A tryptophan on a β-strand marks one side of the site that this antibody Fv covers on an SRPBCC family protein from Chloroflexota. All structures and outcomes here are computed predictions, untested by experiment.

Target sequence: MVEINREVIIDASLERIFVYLSKPGNLPDIWPSLILIKNERLLPNGGYSFQWEYKMFGMHFKGTGEYTHIVPNQWFTVTIKGNLESVITWTFRPNDGQTRVTFTIEYQTPLPILNRIGKMIIENMNEREADLILANLQAIFTGNQSKNR

Starting design: VH: EVQLQESGPSLVKPSQTLSLTCSVTGDVSNLLGWSWIRKFPGNKLEYMGYIRDPTFFSYHPSLKSRISITRDTSKNQHYLQLSSVTTEDTATYYCANRLLDYWGEGTLVTVSA VL: DIVLTQSPATLSVTPGDSVSLSCRASQSISSFLHWYQQKSHESPRLLIKYADELESGIPSRFSGSGSGTDFTLSINSVETEDFGMYFCQQSRKRPRTFGGGTKLEIK

Modelled complex:
């Protein structure tokens, strides 16, 4: 089990960022290894279930996801099942007229036969991925820079 | 109001398995999982691990070979098992939620011959 | 493991004094640092989360600051109910770790 915690401050309203991330169809725009999201279905809790496809080390992974706990404009979780299993938590806090966004992902190493070095390489790649996700999210809300990614 | 309460034996012999229960009451719908923490003599705190569900859990690396954290959602309970205990496992054991904002009262467990 | 070093180990004060407790991380933990109080015969109580966010129900005389490796818990005008142990805890990286604690005691 691995856990990555990252945060970013974004100059935009908390509500705009929350709505953006609550729609799984937006995630491929910020998540470089996420190839696609499809078959989105609205759930009783106001979130979505969906299918995903992910690319890591040239390997394709796929499965389903579901927004499992939602507290409007505060935080929500996304549970990922399939070839990859994880729990993603997005937390939103006001910060002096801006928004602090915290991204937490908990996952099992997807290739249990990997040696210590291979596990370390995957972990480092996933930490870099988390940094890229938050940088891309921030760029979406600065307007003039998001179009050139 | 969320409340947590530890229960189990206060005295365990070396080489035995320490088993504790955490009972939870109140609205837990927004809690993200369940943790065990211990406080050694001398005020050192150790995060032992957590569980979200039977297939999704994490343990402190130093305890990985000896620890099991499980749950029964129908009873609102979760459990700690620590095998092959020594006197160095003497501590006050706390249950908490994963984010450590709700804690049980703690239970002292002494490991002694 | 990320080591959290708390100083001083013991701080003796008179009620009404203002104090600062230090927590230093062995590597950057951004703002993923939380403060707990533990009074005699009680369980730990969350005071401050994410370095500077006061937990609901905690008196405003408590405040937190810092980012990266150096963090401070401040108590403005210590009250008699504030004596006890104070721990910092990081959630940036597994395993989650606690500091060794600072004992706040009456002078």
């Amino acid at each position: 089990m691995v856990e990555i915690n990252r945060e970013v401050i974004i100059d935009a309203s908390l509500e705009r960022i929350f709505v953006y991330l609550s729609k799984p169809g937006n995630l491929p725009d910020i998540w470089p290894s996420l190839i696609l999201i499809k078959n989105e279905r609205l759930l009783p809790n106001g979130g979505y279930s969906f299918q995903w496809e992910y690319k890591m080390f040239g390997m394709h992974f796929k499965g389903t996801g579901e927004y499992t706990h939602i507290v409007p404009n505060q935080w929500f979780t996304v549970t990922i099942k399939g070839n990859l299993e994880s729990v993603i938590t997005w937390t939103f806090r006001p910060n002096d007229g801006q928004t602090r966004v915290t991204f937490t992902i908990e996952y099992q190493t997807p290739l249990p036969i990997l040696n210590r070095i291979g596990k370390m390489i995957i972990e480092n790649m996933n930490e870099r991925e988390a940094d890229l996700i938050l940088a891309n999210l921030q760029a979406i809300f600065t307007g003039n820079q998001s179009k050139n990614r | 109001e969320v409340q947590l309460q530890e229960s189990g034996p206060s005295l365990v012999k070396p080489s035995q398995t320490l088993s504790l229960t955490c009972s939870v009451t109140g609205d837990v719908s927004n809690l993200l999982g369940w943790s065990w923490i211990r406080k050694f003599p001398g005020n050192k705190l150790e995060y032992m691990g957590y569980i979200r569900d039977p297939t999704f859990f994490s343990y402190h690396p130093s305890l990985k070979s000896r620890i099991s954290i499980t749950r029964d959602t129908s009873k609102n309970q979760h459990y700690l098992q620590l095998s092959s205990v020594t006197t160095e496992d003497t501590a006050t054991y706390y249950c908490a939620n994963r984010l450590l904002d709700y804690w049980g009262e703690g239970t002292l467990v002494t490991v002694s011959a | 493991d990320i080591v959290l070093t708390q100083s001083p180990a013991t701080l003796s004060v008179t009620p009404g004094d203002s104090v600062s407790l230090s927590c230093r991380a062995s590597q950057s933990i951004s703002s993923f640092l939380h403060w707990y109080q533990q009074k005699s015969h009680e369980s730990p109580r969350l005071l401050i989360k994410y370095a500077d966010e006061l937990e609901s129900g905690i008196p405003s005389r408590f405040s937190g600051s810092g980012s990266g490796t150096d963090f401070t818990l401040s108590i403005n005008s210590v009250e008699t109910e504030d004596f006890g142990m104070y721990f910092c805890q990081q959630s940036r990286k597994r395993p989650r770790t606690f500091g060794g604690g600072t004992k706040l005691e009456i002078k």

Numbering runs sequentially along each chain. Each round is compared with the parent sequence, the best design up to that point.

Round 1 combines heavy-chain Ser29Asp with light-chain Glu53Leu and Arg94Lys. Ser29 grazes target His69, Glu53 forms a salt bridge with target Arg93, and Arg94 hydrogen-bonds to the target's Met1 backbone and rests on its Glu3. Predicted affinity decreases sharply, and no reliable pose emerges. Leucine cannot keep the salt bridge, which is one possible cause.

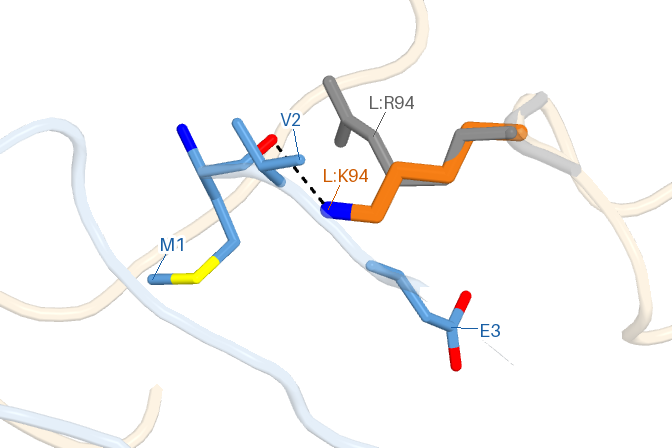
Light-chain Arg94Lys near target Met1 and Glu3, with the old side chain gray, the new one orange and the target blue. The close-ups each come from a single predicted structure, whose polar contacts are dashed; the discussion ignores those that don't recur across predictions.

Round 2 makes heavy-chain Tyr50Ser, Phe57Lys and Arg98Pro. On the target, Tyr50 hydrogen-bonds to Glu106, Phe57 brushes Min-terminal Met1, and Arg98 pairs with Glu3 and Glu106. Predicted affinity decreases. None of the replacements holds a steady contact, and a new salt bridge from light-chain Arg94 to target Glu106 apparently cannot make up the loss.

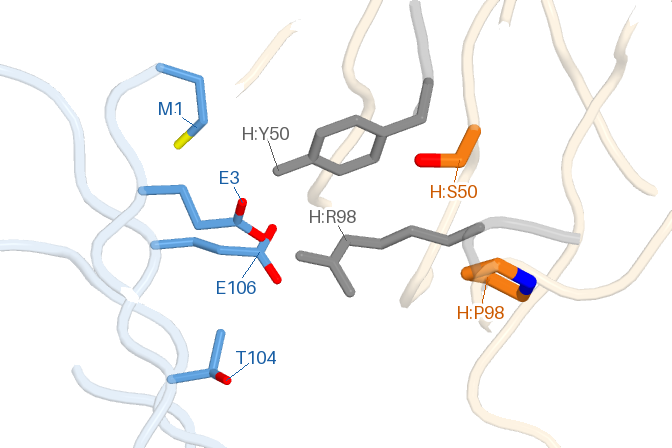
Heavy-chain Arg98Pro and Tyr50Ser beside target Glu3 and Glu106.

In round 3, heavy-chain Phe57Asn accompanies light-chain Phe32Ser. Phe57 is marginal, whereas Phe32 lies across target Asn5, Arg6, Glu7 and Thr102. The result is a large decrease in predicted affinity, with no dependable placement of the Fv. Serine is probably too small to cover that patch.

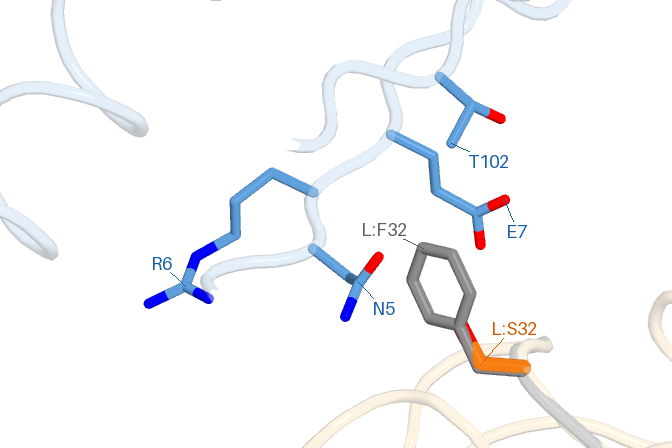
Light-chain Phe32Ser, overlaid on the parent's pose, with target Asn5, Arg6, Glu7 and Thr102.

Round 4 tests light-chain Glu53Arg and Arg96Lys, whose original residues form salt bridges with target Arg93 and Glu3, respectively. Predicted affinity decreases steeply, and the pose becomes uncertain. An arginine facing target Arg93 would plausibly turn attraction into repulsion.

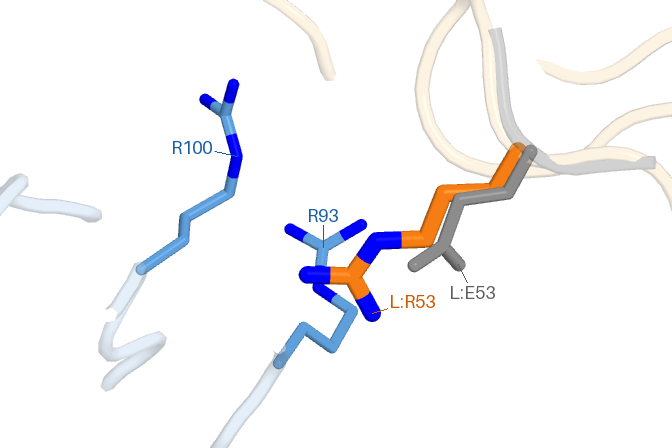
Light-chain Glu53Arg, overlaid on the parent's pose, near target Arg93 and Arg100.

Round 5 pairs heavy-chain Asn30Leu with light-chain Arg94Leu. Asn30 sits against target Trp75, and Arg94 touches target Met1 and Glu3. Predicted affinity increases, making this the parent sequence. Leu30 reaches both Val71 and Trp75 of the target, while Leu94 gives up the hydrogen bond but still rests on Glu3. Better hydrophobic packing in CDR-H1 may be responsible, though either substitution could contribute.

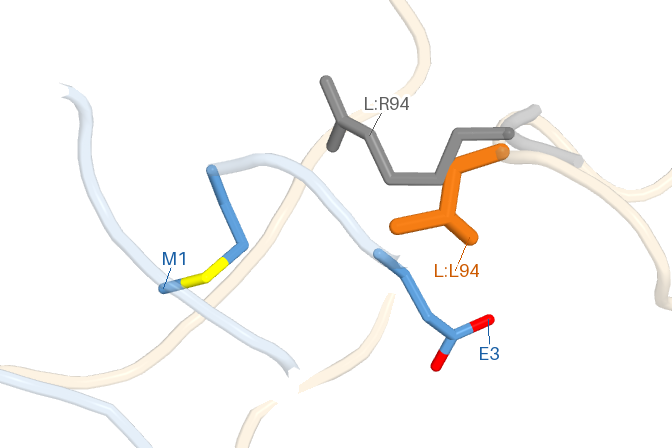
Light-chain Arg94Leu beside target Met1 and Glu3.

Round 6 brings heavy-chain Leu32Ser and Tyr50Trp with light-chain Arg92Tyr. On the target, Leu32 covers His69 and Trp75, Tyr50 bonds to Glu106, and Arg92 makes a backbone hydrogen bond to Asn5 while lying near the like-charged Arg6. Here predicted affinity decreases. Tyr92 keeps the backbone bond and adds a hydrogen bond to Arg6, but Trp50 merely leans on Met1 and Glu106. Ser32 loses contact and heavy-chain Leu30 leaves Trp75, so the uncovered tryptophan may be part of the cost.

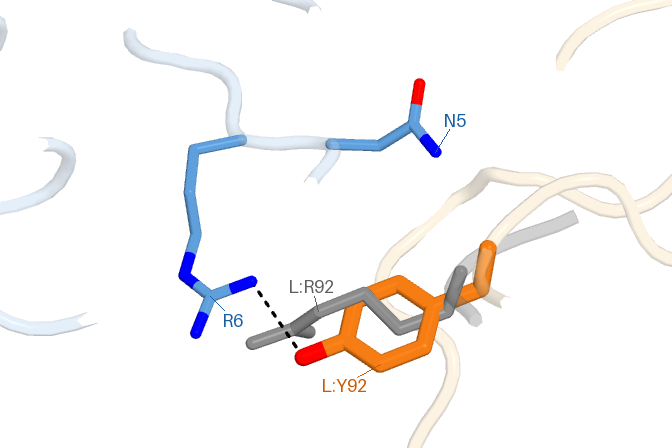
Light-chain Arg92Tyr with target Asn5 and Arg6.

Round 7 alters CDR-H2 through heavy-chain Arg52Lys, Phe57Leu and Ser58Asn. Arg52 lies on target Val87 and pairs with Glu106, and the other two border target Met1. A large decrease in predicted affinity follows, without a trustworthy pose. Lysine keeps the charge but may not reproduce the reach and flat shape of arginine's guanidinium group.

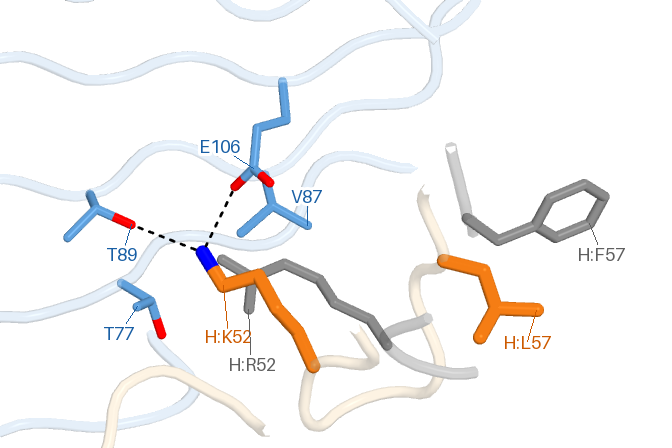
Heavy-chain Arg52Lys and Phe57Leu, with target Val87 and Glu106.

Round 8 joins heavy-chain Thr55Leu to light-chain Ser30Gln and Arg96Lys. Thr55 has a backbone hydrogen bond to target Gln108, Ser30 touches target Glu7, and Arg96 pairs with target Glu3. Predicted affinity decreases. Leu55 and Gln30 preserve their contacts, but Lys96 no longer holds Glu3, the likeliest explanation.

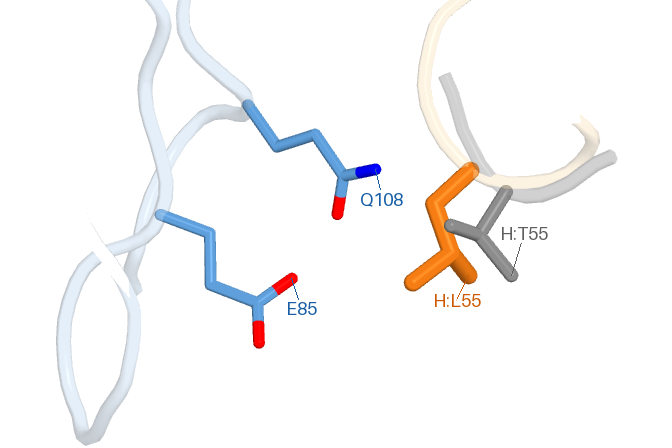
Heavy-chain Thr55Leu near target Glu85 and Gln108.

Round 9 makes light-chain Ser31Thr, Glu53Val and Leu94Phe. Ser31 hydrogen-bonds to target Glu7 and Arg100, Glu53 pairs with target Arg93, and Leu94 rests on target Glu3. Predicted affinity decreases greatly, leaving the pose unresolved. Valine removes the acid opposite Arg93, although crowding by the two larger residues could also matter.

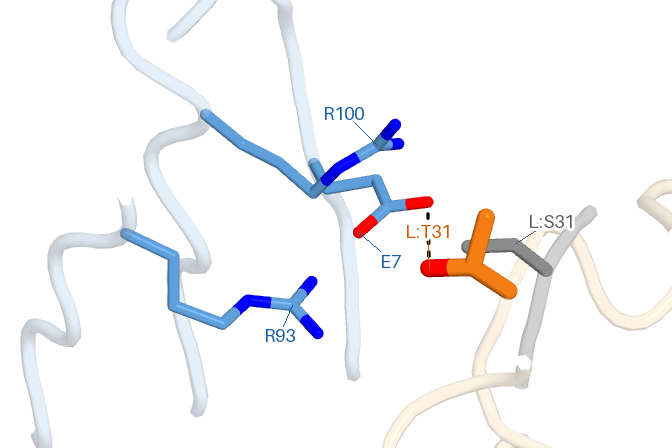
Light-chain Ser31Thr with target Glu7, Arg93 and Arg100.

Round 10 introduces light-chain Phe32Leu, Ser91Asn and Arg96Trp. All three original residues meet the target's first strand: Phe32 from Asn5 to Glu7, Ser91 by a backbone bond to Asn5, and Arg96 at Glu3. The decrease in predicted affinity is large, and no convincing complex forms. Leucine may be a poor substitute for a flat ring, and the bulkier residues may not fit.

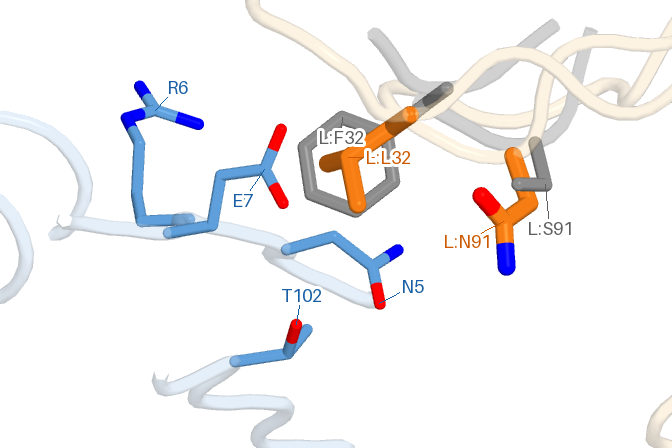
Light-chain Phe32Leu and Ser91Asn against target Asn5, Arg6, Glu7 and Thr102.

In round 11, heavy-chain Phe57Leu comes with light-chain Ser31Phe and Phe32Asp. Phe57 skims target Met1, while Ser31 and Phe32 both engage target Glu7 and nearby residues. Predicted affinity decreases sharply, with no reliable pose. The likely trouble is losing the serine hydroxyl and the ring while placing an acid beside Glu7.

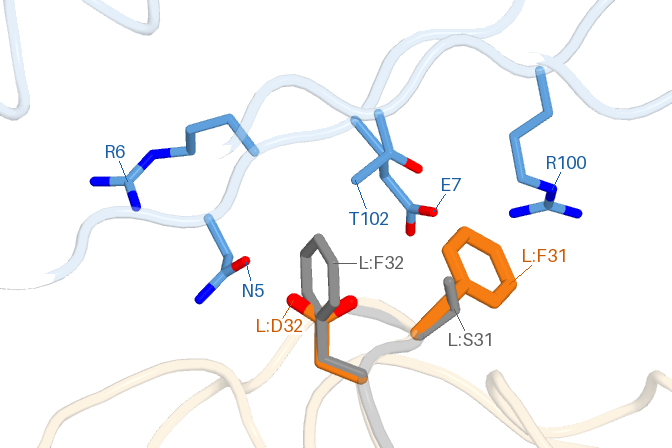
Light-chain Phe32Asp and Ser31Phe, overlaid on the parent's pose, near target Arg6, Glu7 and Arg100.

Round 12 combines heavy-chain Thr55Lys and Phe57Tyr with light-chain Arg96Tyr. Their original target partners are Gln108, Met1 (faintly) and Glu3, respectively. Predicted affinity increases, and all three substitutions enter the parent sequence. Lys55 keeps its backbone bond and adds a salt bridge to target Glu85, onto which heavy-chain Phe56 now packs as it leaves Met1. Tyr57 stays marginal, and Tyr96 both hydrogen-bonds to Glu3 and lies against it. The gain may come from the added ion pair, the tyrosine's fit at Glu3, or both.

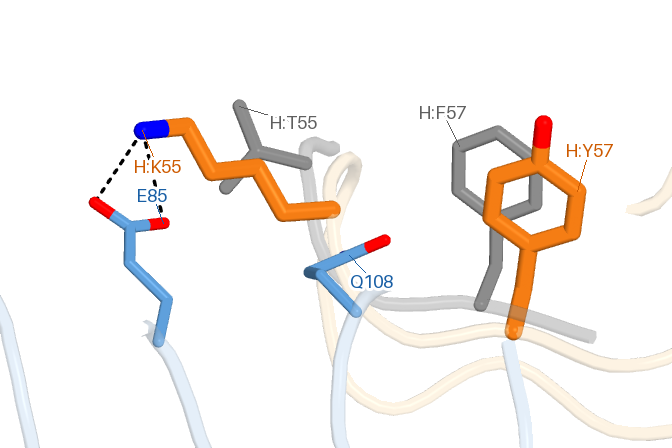
Heavy-chain Thr55Lys and Phe57Tyr, with target Glu85 and Gln108.

Round 13 tests heavy-chain Leu31Val, Pro54Ser and Arg98Lys. Only Arg98 has steady target contacts, bridging Glu3 and Glu106. Predicted affinity increases, so this variant becomes the parent sequence. Lys98 pairs with Glu3 alone, and Val31 and Ser54 make no lasting contact. These contacts do not explain the gain.

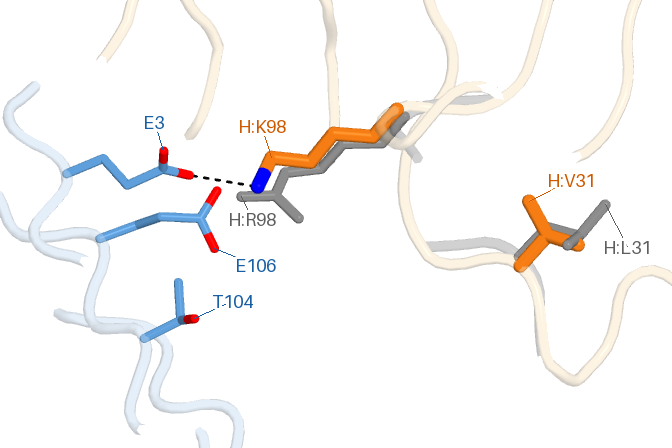
Heavy-chain Arg98Lys and Leu31Val, with target Glu3, Thr104 and Glu106.

Round 14 makes heavy-chain Ser29Asn, Phe56Met and Tyr57Ser. Phe56 covers target Glu85, Ser86, Val87, Glu106 and Gln108, while Ser29 and Tyr57 only graze target His69 and Met1. Predicted affinity decreases by a wide margin. Met56 trades Glu85 and Gln108 for Met1 and Tyr107, Asn29 makes no steady contact, and Ser57 remains peripheral. Heavy-chain Lys55 loses its salt bridge and Leu30 leaves target Val71 and Trp75, suggesting that both loops are unseated.

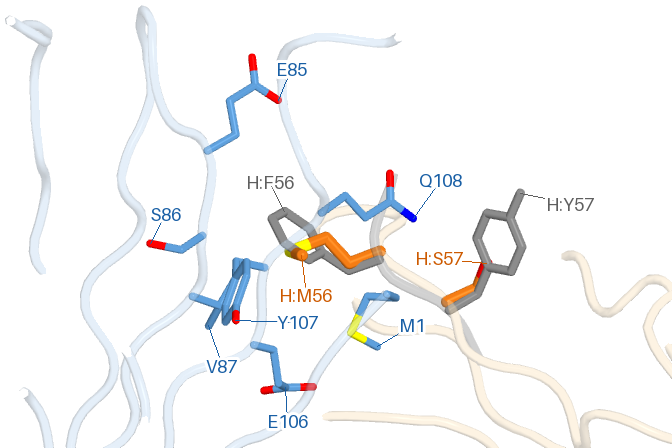
Heavy-chain Phe56Met and Tyr57Ser among target Met1, Glu85, Val87 and Glu106.

Round 15 pairs heavy-chain Leu30Phe with light-chain Ser30Asp. The leucine covers target Val71 and Trp75, and the serine touches target Glu7. Predicted affinity is essentially unchanged, and the parent sequence stays. Phe30 extends to target His69, but Asp30 puts a negative charge beside Glu7, so the effects may cancel.

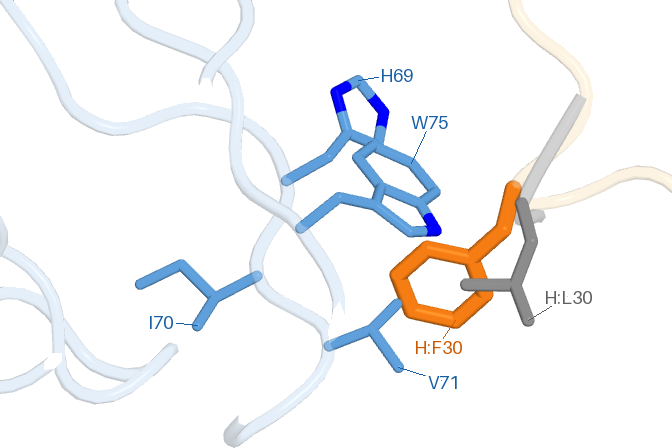
Heavy-chain Leu30Phe with target His69, Val71 and Trp75.

Round 16 brings heavy-chain Ser58Tyr with light-chain Ser30Asn and Arg92Trp. Ser58 brushes target Met1, Ser30 touches target Glu7, and Arg92 meets target Asn5 and Arg6. Predicted affinity decreases. Tyr58 packs against Met1, and Trp92 keeps its backbone bond while covering Asn5 and Arg6. However, Asn30 loosens from Glu7 and heavy-chain Phe56 shifts from target Glu106 and Gln108 toward Met1, which may outweigh the added packing.

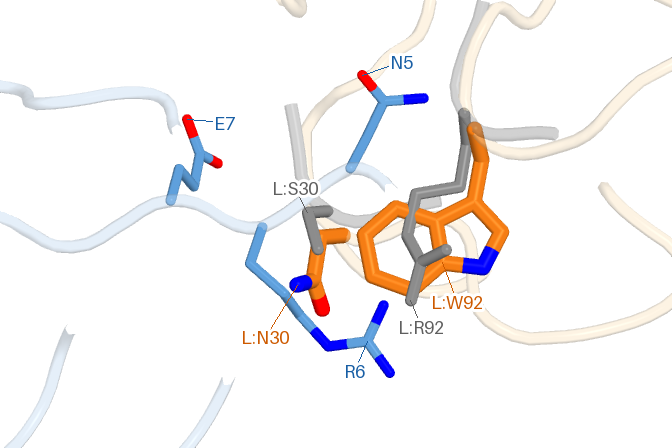
Light-chain Arg92Trp and Ser30Asn beside target Asn5, Arg6 and Glu7.

The best design overall comes from round 13, with a confidently modelled interface and far higher predicted affinity than the start. It carries heavy-chain Asn30Leu, Leu31Val, Pro54Ser, Thr55Lys, Phe57Tyr and Arg98Lys, plus light-chain Arg94Leu and Arg96Tyr.

Final design: VH: EVQLQESGPSLVKPSQTLSLTCSVTGDVSLVLGWSWIRKFPGNKLEYMGYIRDSKFYSYHPSLKSRISITRDTSKNQHYLQLSSVTTEDTATYYCANKLLDYWGEGTLVTVSA VL: DIVLTQSPATLSVTPGDSVSLSCRASQSISSFLHWYQQKSHESPRLLIKYADELESGIPSRFSGSGSGTDFTLSINSVETEDFGMYFCQQSRKLPYTFGGGTKLEIK

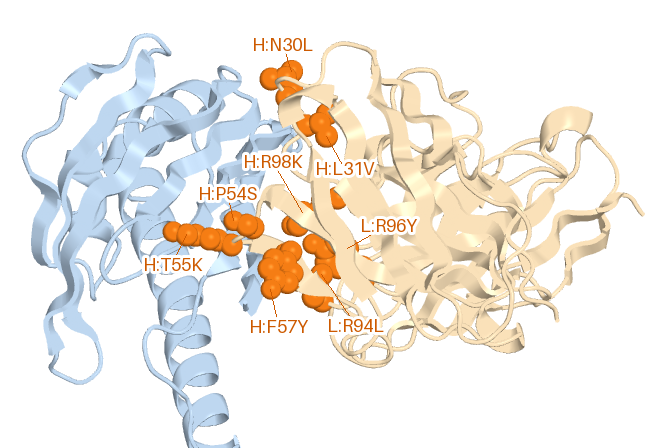
The final complex, with the target pale blue, the binder pale orange and side chains that differ from the start as orange spheres.

Every round changes several residues, so individual preferences remain inferences. On the heavy chain, the predictions favor hydrophobic residues at 30 and 32 over target Trp75, and phenylalanine at 56 over target Val87. The target's glutamates suit heavy-chain Tyr50 and Arg52 at Glu106, Lys55 at Glu85, and Lys98 together with light-chain Tyr96 at Glu3. On the light chain, the predictions also favor Ser31 and Phe32 at target Glu7, an acid at 53 opposite target Arg93, and backbone hydrogen bonds from 91 and 92 to target Asn5.

The changes to avoid are those that accompany lower predicted affinity: removing the ring at light-chain 32 or heavy-chain 56, neutralizing or reversing light-chain Glu53, shrinking heavy-chain Leu32, and putting lysine at heavy-chain 52 or light-chain 96.